The target was the quinolone resistance protein from Caryophanon latum.

Target sequence: MAIGIVFERCHFVDCTFSHIDFTDASFLHCDLSNCTFSNSLLYRTAFTNCKMVGTKFVGMTLTATSFVDCLMERAAFEESVWKHVTYQASTLTNSDWYAVKHDHLLIDRCELTDARFEETTLNGVDISTSQFSALHISKDDVEGCIIHAEQAPILLAICGIRLKEAVD

Starting minibinder sequence: DDELKLRVFFRRKGSDEVEESVIDLDDIRSSEELSEAIQAAIDEARRLAADGEIRPLFVFRIFEGSFGEILRERAERARR

A model of the two together, with the target as the first chain:
């Protein structure tokens, strides 16, 4: 009954995928750089060890979908809807999360420097295990975000508060 | 070298031997046609597994190269 489809070592650079049902599909060691997913079904889909620089999931619905050990610099997710989506051990530098609606979003050990979360709440989202030197997010959208104490200076700067350098 | 082939690896039910099927994409000129071909391959794999002919795991591999560049070049030639 459950059918697994694995795309292994596929090089789909600069392609558009439209109207494909990727249910229970896995992408392993693929290069999906500058690809666009459009009107496709990403349900129980996994991306592992993939290069996804500039990959676009604009206006997509992602359900029970994971990204593990992926390079997703400048990936774009504008206006996507996510349910049970996981990003783990992945690089999301300069990624665009404009107007993303999410439920049960997990972010673990990711690089988020300069990720943009305009119109995307991080309320209840735990980014404490991730790294970033800057985030582009409003005070309203950062409310309720769960962080590690070491990350507080960046969040304070977002709110217009500057920390005086301190010893210990 | 610039051939577009979708290689599909699978096993028949009751066998550990890996078999290969090759889907020739030489006539594909656009991302839309590529998407249709991929969906058709997925549909066939799902059908065979549901019928009990093959094990429910398929591995797809594509010849190395910039797929987007090849498709763009083919689209340019088709406009000639």
């Amino acid at each position: 009954m459950a059918i697994g489809i694995v795309f292994e070592r596929c090089h789909f650079v600069d392609c558009t995928f439209s109207h494909i049902d990727f249910t229970d599909a896995s992408f392993l060691h693929c290069d999906l750089s500058n690809c666009t997913f459009s009107n496709s079904l990403l349900y129980r889909t996994a991306f592992t060890n993939c290069k996804m620089v500039g990959t676009k999931f604009v206006g997509m619905t992602l359900t029970a979908t994971s990204f593990v050990d992926c390079l997703m610099e400048r990936a774009a997710f504008e206006e996507s809807v996510w349910k049970h989506v996981t990003y783990q051990a992945s690089t999301l530098t300069n990624s665009d999360w404009y107007a993303v609606k999410h439920d049960h979003l997990l972010i673990d050990r990711c690089e988020l420097t300069d990720a943009r979360f305009e119109e995307t709440t991080l309320n209840g989202v735990d980014i404490s295990t991730s790294q970033f030197s800057a985030l582009h997010i409003s005070k309203d959208d950062v409310e309720g975000c769960i962080i590690h104490a070491e990350q507080a200076p960046i969040l304070l700067a977002i709110c217009g508060i500057r920390l005086k350098e301190a010893v210990d | 070298d610039d051939e577009l082939k979708l290689r599909v690896f699978f096993r028949r039910k009751g066998s550990d031997e890996v078999e290969e099927s090759v889907i020739d994409l030489d006539d594909i000129r656009s991302s839309e046609e590529l998407s249709e071909a991929i969906q058709a391959a997925i549909d066939e794999a799902r059908r065979l597994a549901a019928d009990g002919e093959i094990r429910p795991l398929f591995v797809f591999r594509i010849f190395e190269g910039s797929f987007g560049e090849i498709l763009r070049e083919r689209a340019e030639r088709a406009r000639r």

Every structure and outcome here came from computation, and none was measured in an assay.

## Trial 1: binder positions 49 and 66

With phenylalanine in place of Ala49 and asparagine in place of Ser66, the modelled interaction got stronger. Ala49, on the binder's first helix, had reached only the target's Ile3, whereas the large ring also covered Met1 and Ala2. In a binder loop, Asn66 settled against the target's Val13, which serine had only grazed. Either edit could have helped by burying more nonpolar surface, and the design with both became the current lead.

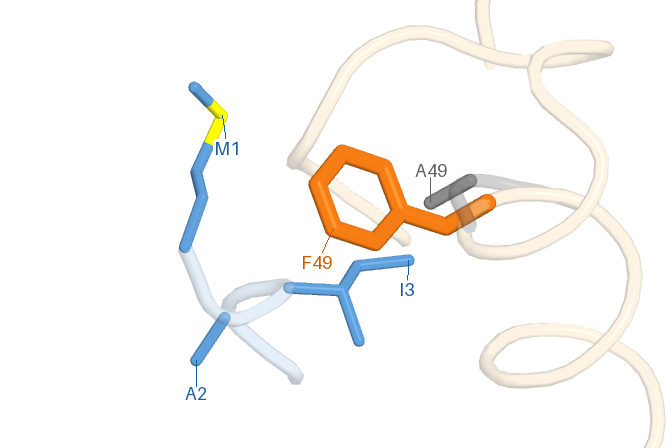
Phenylalanine in place of Ala49 near the target's Met1, Ala2 and Ile3, with the old side chain gray, the new one orange and target residues blue. Only one of the repeated predictions is pictured each time, with dashes for its possible hydrogen bonds; a bond that most other predictions lack is treated as absent in the text.

## Trial 2: binder positions 32, 49 and 54

Alanine in place of Glu32, leucine in place of Phe49 and aspartate in place of Ile54 were together predicted to be harmful. Leu49 lay against the target's Gly4 and left its first three residues, while the binder's Pro56 and Phe58 lost their backbone hydrogen bonds to Gly4. Asp54 gave up a faint contact with the target's Ile3, and position 32 had no steady contact in either form. A looser hold on this end of the target was the likely cost, and the edits were dropped.

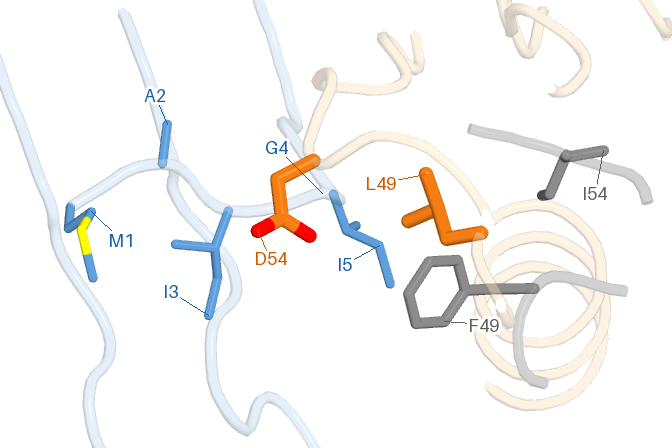
Leucine in place of Phe49 and aspartate in place of Ile54, with target residues Met1 to Ile5.

## Trial 3: binder positions 31 and 58

A design with aspartate in place of Ser31 and valine in place of Phe58 scored above the current lead and replaced it. On the first helix, Asp31 kept the hydrogen bond to the backbone of the target's Thr16 and added packing against Cys15. Val58, in the binder's third strand, preserved the backbone bonds to the target's Gly4 and Val6. Such bonds need no ring, and valine's branched shape suits a strand, although neither edit's share of the gain was isolated.

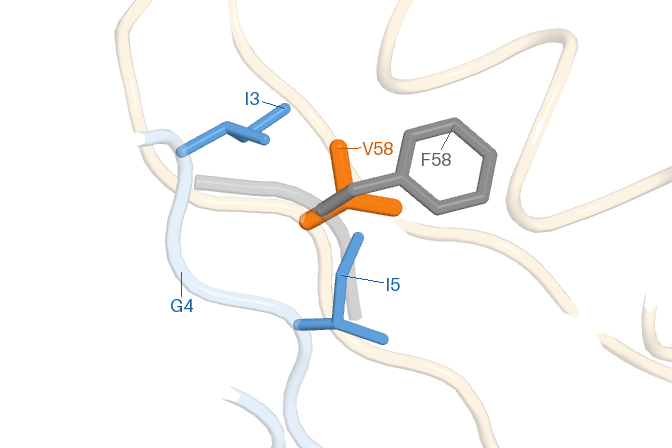
Valine in place of Phe58, beside the target's Ile3, Gly4 and Ile5.

## Trial 4: binder positions 18, 64 and 67

Proline in place of Val18, alanine in place of Glu64 and leucine in place of Phe67 were predicted to be helpful as a set. Leu67, on the second helix, still rested on the target's Phe12 and Cys15 and gained a backbone hydrogen bond with Val13. Perhaps the smaller side chain let the two backbones come closer. In the binder's loops, position 18 stayed clear of the target and position 64 still only brushed its His11. All three edits were carried forward.

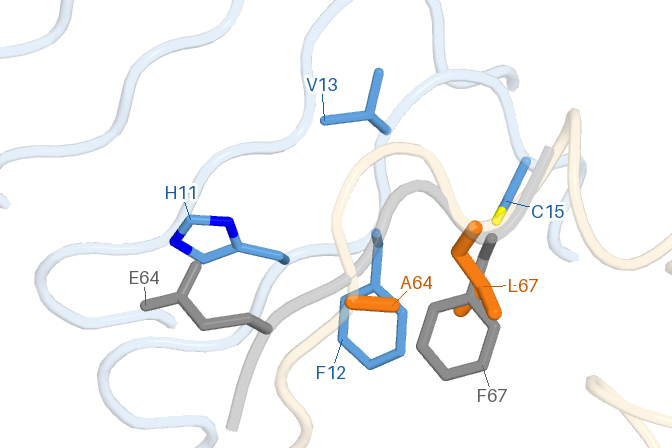
Leucine in place of Phe67 and alanine in place of Glu64, with the target's His11, Phe12, Val13 and Cys15.

## Trial 5: binder positions 42, 60 and 63

The modelled interaction became much weaker with arginine in place of Ile42, isoleucine in place of Phe60 and threonine in place of Phe63. Arg42 lost contact with the target's Phe7 but formed a salt bridge with Asp21 and hydrogen bonds to the backbone of Asp21 and Thr23. The binder's Arg46 lost those same hydrogen bonds, so the new arginine seemed to displace a neighbour while putting charge beside a hydrophobic patch. Ile60 kept the old contacts, but Thr63 no longer lay against the target's His11. The current lead stood.

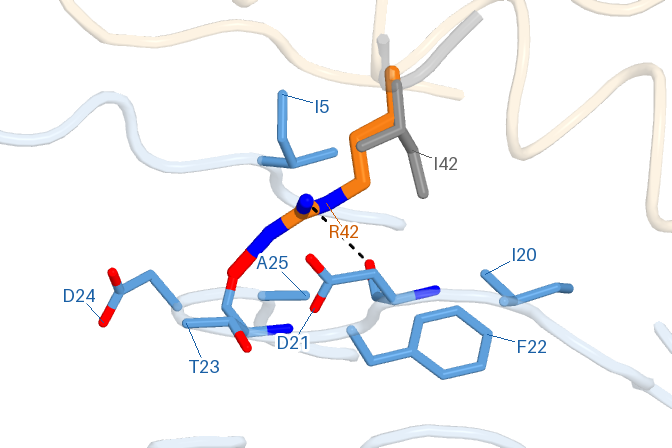
Arginine in place of Ile42, with the target's Ile5, Asp21, Phe22 and Thr23 among the residues drawn.

## Trial 6: binder positions 35, 49 and 61

Glutamine in place of Ser35, isoleucine in place of Phe49 and proline in place of Arg61 gave a design that scored far below the current lead. Gln35 kept only one of serine's two hydrogen bonds to the target backbone, holding Thr16 but not Ser18. Pro61, in the third strand, gave up the salt bridge to the target's Glu8, and proline generally fits strands poorly. Like leucine earlier, Ile49 missed the target's Met1 and Ala2, and the backbone bonds to Gly4 vanished again. With several plausible causes, the whole set was discarded.

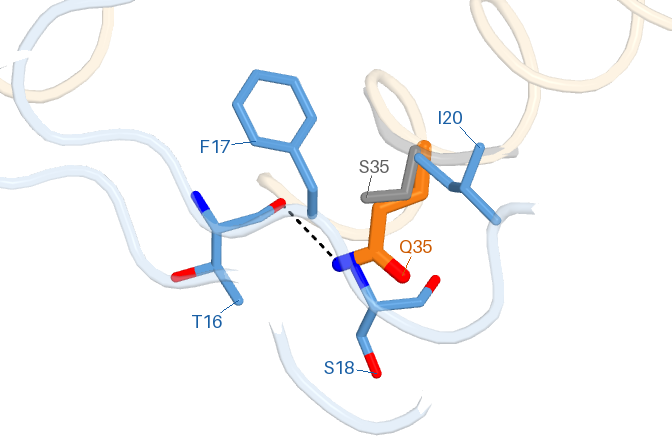
Glutamine in place of Ser35, near the target's Thr16, Phe17, Ser18 and Ile20.

## Trial 7: binder positions 62, 67 and 69

Leucine in place of Ile62, valine in place of Leu67 and glutamine in place of Glu69 made the modelled interaction stronger. Leu62, just past the third strand, kept its hold on the target's His11 backbone and Phe12 but left Cys10. Val67 stayed with the target's Val13 and Cys15 but left Phe12, and position 69 had no steady partner before or after. These contacts did not explain the gain. The design became the current lead.

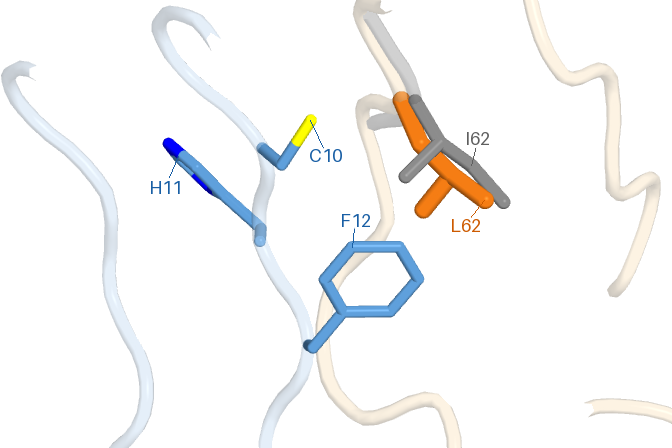
Leucine in place of Ile62, beside the target's Cys10, His11 and Phe12.

## Trial 8: binder positions 34, 38 and 46

Tyrosine in place of Leu34, alanine in place of Ile38 and phenylalanine in place of Arg46 were predicted to be very harmful. The binder could no longer be placed on the target with confidence, so only the old contacts offered clues. Leu34 had lain on the target's Phe12 and Cys15, Ile38 had nestled among Phe7, Phe12, Phe17 and Ile20, and Arg46 had bonded to Asp21 and Thr23. Alanine is too small to fill such a cluster and phenylalanine cannot make a salt bridge, so the first helix probably lost two anchors at once. None of the edits was kept.

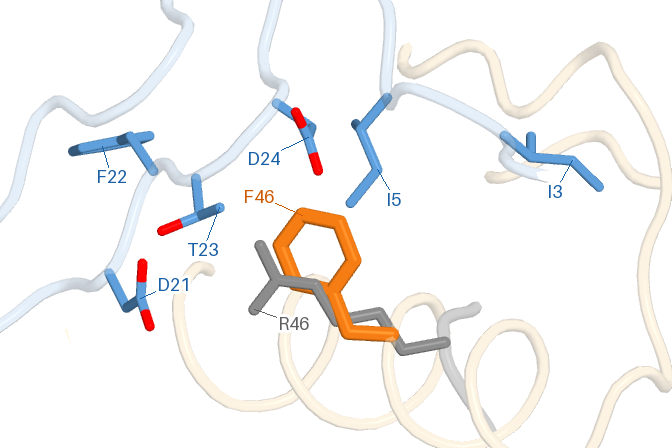
Phenylalanine in place of Arg46, with the target's Ile3, Ile5 and Asp21 to Asp24.

## Trial 9: binder positions 54, 60 and 66

With glutamate in place of Ile54, tyrosine in place of Phe60 and alanine in place of Asn66, the design scored well below the current lead and was set aside. Glu54 lost the light touch on the target's Ile3, Ala66 only skimmed Val13, and the binder's Phe49 came away from Met1 and Ala2. Tyr60 retained the ring's contacts with the target's Ile5 and Phe7, though its hydroxyl may have been ill suited to such nonpolar surroundings. Both acidic replacements of Ile54 had now coincided with poorer coverage of the target's first residues, but neither was tested alone.

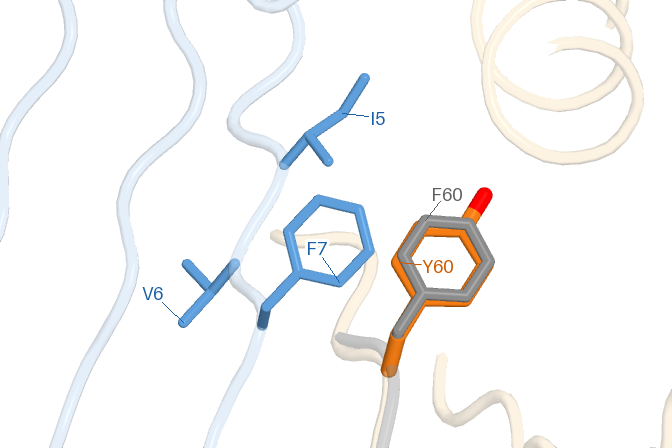
Tyrosine in place of Phe60, beside the target's Ile5, Val6 and Phe7.

## Trial 10: binder positions 31, 39 and 67

Leucine in place of Asp31, isoleucine in place of Gln39 and tyrosine in place of Val67 sharply weakened the modelled interaction. Leu31 lost contact with the target's Thr16, and Ile39 traded a hydrogen bond to the Asp21 backbone for packing on Ile20. Tyr67 reached the target's His11 but lacked the backbone bond with Val13. Nonpolar side chains cannot satisfy exposed backbone groups, which may explain part of the loss. The current lead was retained.

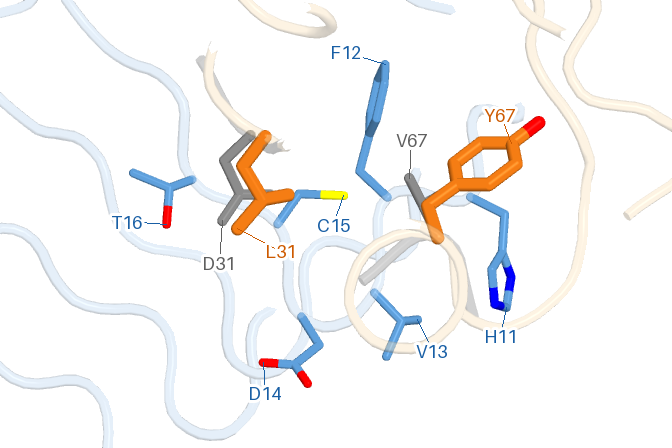
Tyrosine in place of Val67 and leucine in place of Asp31, with target residues His11 to Thr16.

## Trial 11: binder positions 57 and 63

Valine in place of Leu57 and tryptophan in place of Phe63 were predicted to be harmless but brought no clear gain. In the third strand, Val57 exchanged packing on the target's Gly4 for glancing contacts with Ile3, Gly4 and Val6. Trp63 lay against the target's His11 just as phenylalanine had, suggesting that either ring would serve. The edits were not adopted.

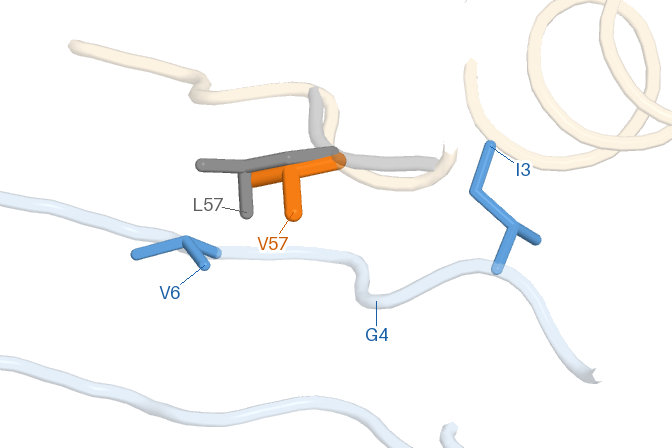
Valine in place of Leu57, near the target's Ile3, Gly4 and Val6.

## Trial 12: binder positions 62 and 65

A design with valine in place of Leu62 and aspartate in place of Gly65 scored about level with the current lead, which stayed. Val62 touched the target's Cys10 and Phe12 but lost the backbone bond to His11, while Asp65 made only marginal contacts. The binder's Val67 switched its backbone bond from the target's Val13 to His11, and the binder's Phe63 came off His11. This loop region apparently had more than one workable arrangement.

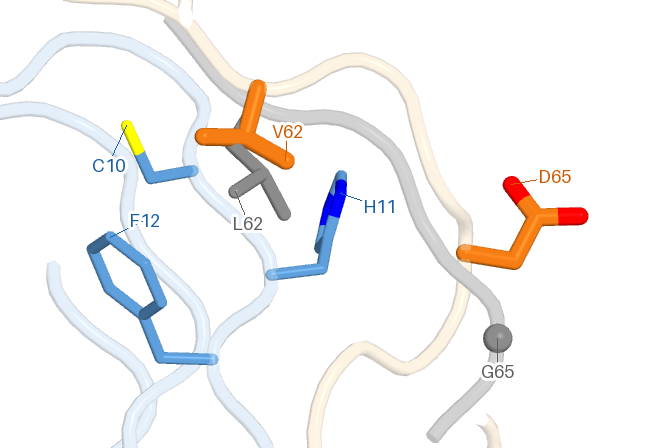
Valine in place of Leu62 and aspartate in place of Gly65, with the target's Cys10, His11 and Phe12.

## Trial 13: binder positions 38 and 67

Leucine in place of Ile38 and lysine in place of Val67 were predicted to be harmful and were not kept. Leu38 still met the target's Phe12, Phe17 and Ile20 but missed Phe7, a sign that branching mattered even between side chains of equal size. Lys67 made no steady contact, forfeiting the target's Val13 and Cys15. A long, charged side chain probably suited this site less well than a hydrophobic one, though either edit could have caused the decline.

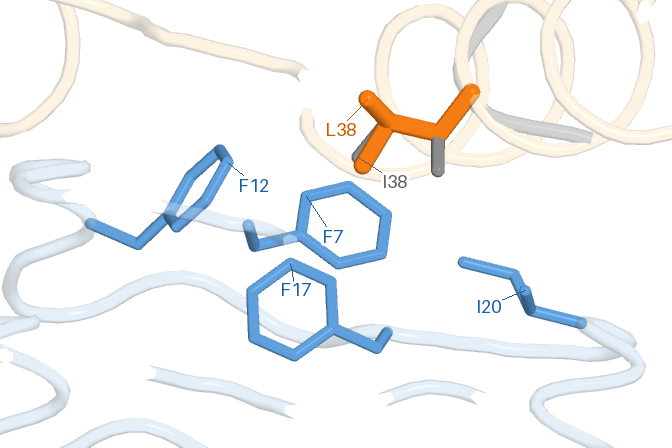
Leucine in place of Ile38, among the target's Phe7, Phe12, Phe17 and Ile20.

## Trial 14: binder positions 34, 62 and 66

The modelled interaction got weaker with phenylalanine in place of Leu34, lysine in place of Leu62 and alanine in place of Asn66. Phe34 extended to the target's Phe17, but the binder's Ile38 lost both Phe12 and Phe17, as though the ring had crowded it out. Lys62 added packing on the target's Cys10 and a hydrogen bond to the His11 backbone, while Ala66 again sat only loosely by Val13. The new contacts seemed not to repay the losses, and the current lead remained.

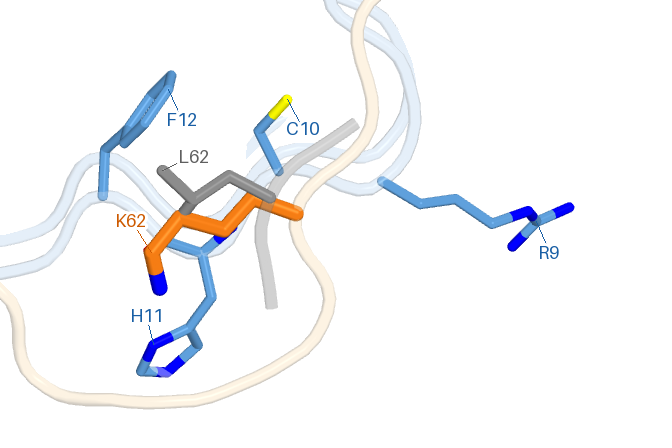
Lysine in place of Leu62, with target residues Arg9 to Phe12.

## Trial 15: binder positions 39 and 45

Glutamate in place of Gln39 and phenylalanine in place of Ala45 left the modelled interaction essentially unchanged. Unlike isoleucine earlier, Glu39 preserved the hydrogen bond to the backbone of the target's Asp21, and it also leaned on Ile20. Phe45, on the same helix, only grazed the target's Ile3, so its bulk appeared to add little. Neither edit was carried forward.

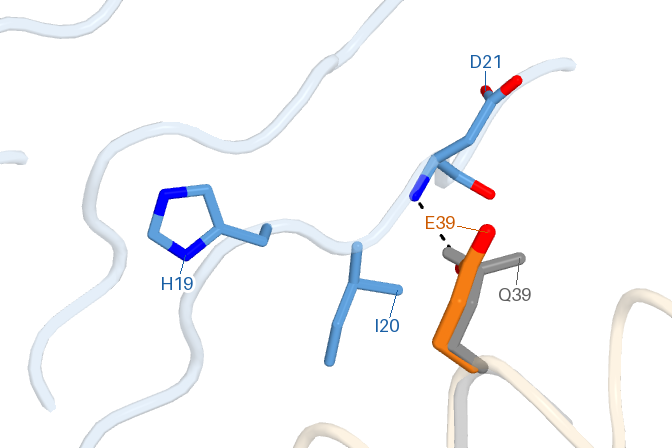
Glutamate in place of Gln39, near the target's His19, Ile20 and Asp21.

## The final design

The best design was that of trial 7, which carried the edits of trials 1, 3, 4 and 7. It scored far above the starting minibinder, and its interface was predicted with confidence.

Final sequence: DDELKLRVFFRRKGSDEPEESVIDLDDIRSDEELSEAIQAAIDEARRLFADGEIRPLVVFRLFAGNVGQILRERAERARR

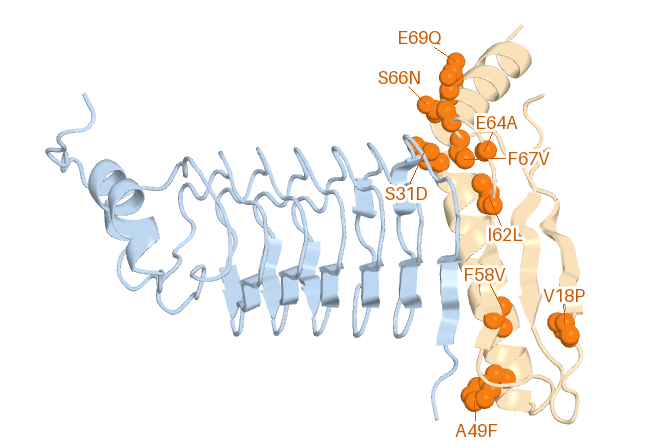
The whole final complex, with the target pale blue, the binder pale orange and side chains that differ from the start as orange spheres.

## What the target wanted

The predictions favored a binder that paired a strand with the target's exposed edge and covered the neighbouring hydrophobic patch with a helix. The binder's Pro56, Val58 and Phe60 made backbone bonds to the target's Gly4, Val6 and Glu8, with Arg61 adding a salt bridge to Glu8. Hydrophobic Leu34, Ile38, Ile42 and Phe60 on the binder covered the patch around the target's Ile5, Phe7, Phe12, Phe17, Ile20 and Phe22, and an aromatic ring at binder position 49 reached the first three target residues.

Around this core, the predictions favored polar side chains able to bond to the target backbone: serine or aspartate at binder position 31, serine at 35, glutamine or glutamate at 39, and arginine at 46, which also paired with the target's Asp21. Facing the target's Cys10 to Cys15, they favored aliphatic residues at binder positions 62 and 67, a ring at 63, asparagine at 66 and Arg72 opposite the target's Asp14.

Changes to avoid, inferred from combined edits and never from single ones, were rings at binder position 34, reshaping Ile38 or Phe60, positive charge at 42, 62 or 67, tyrosine at 67, acids at 54, proline at 61, and nonpolar replacements at 31, 39 or 46.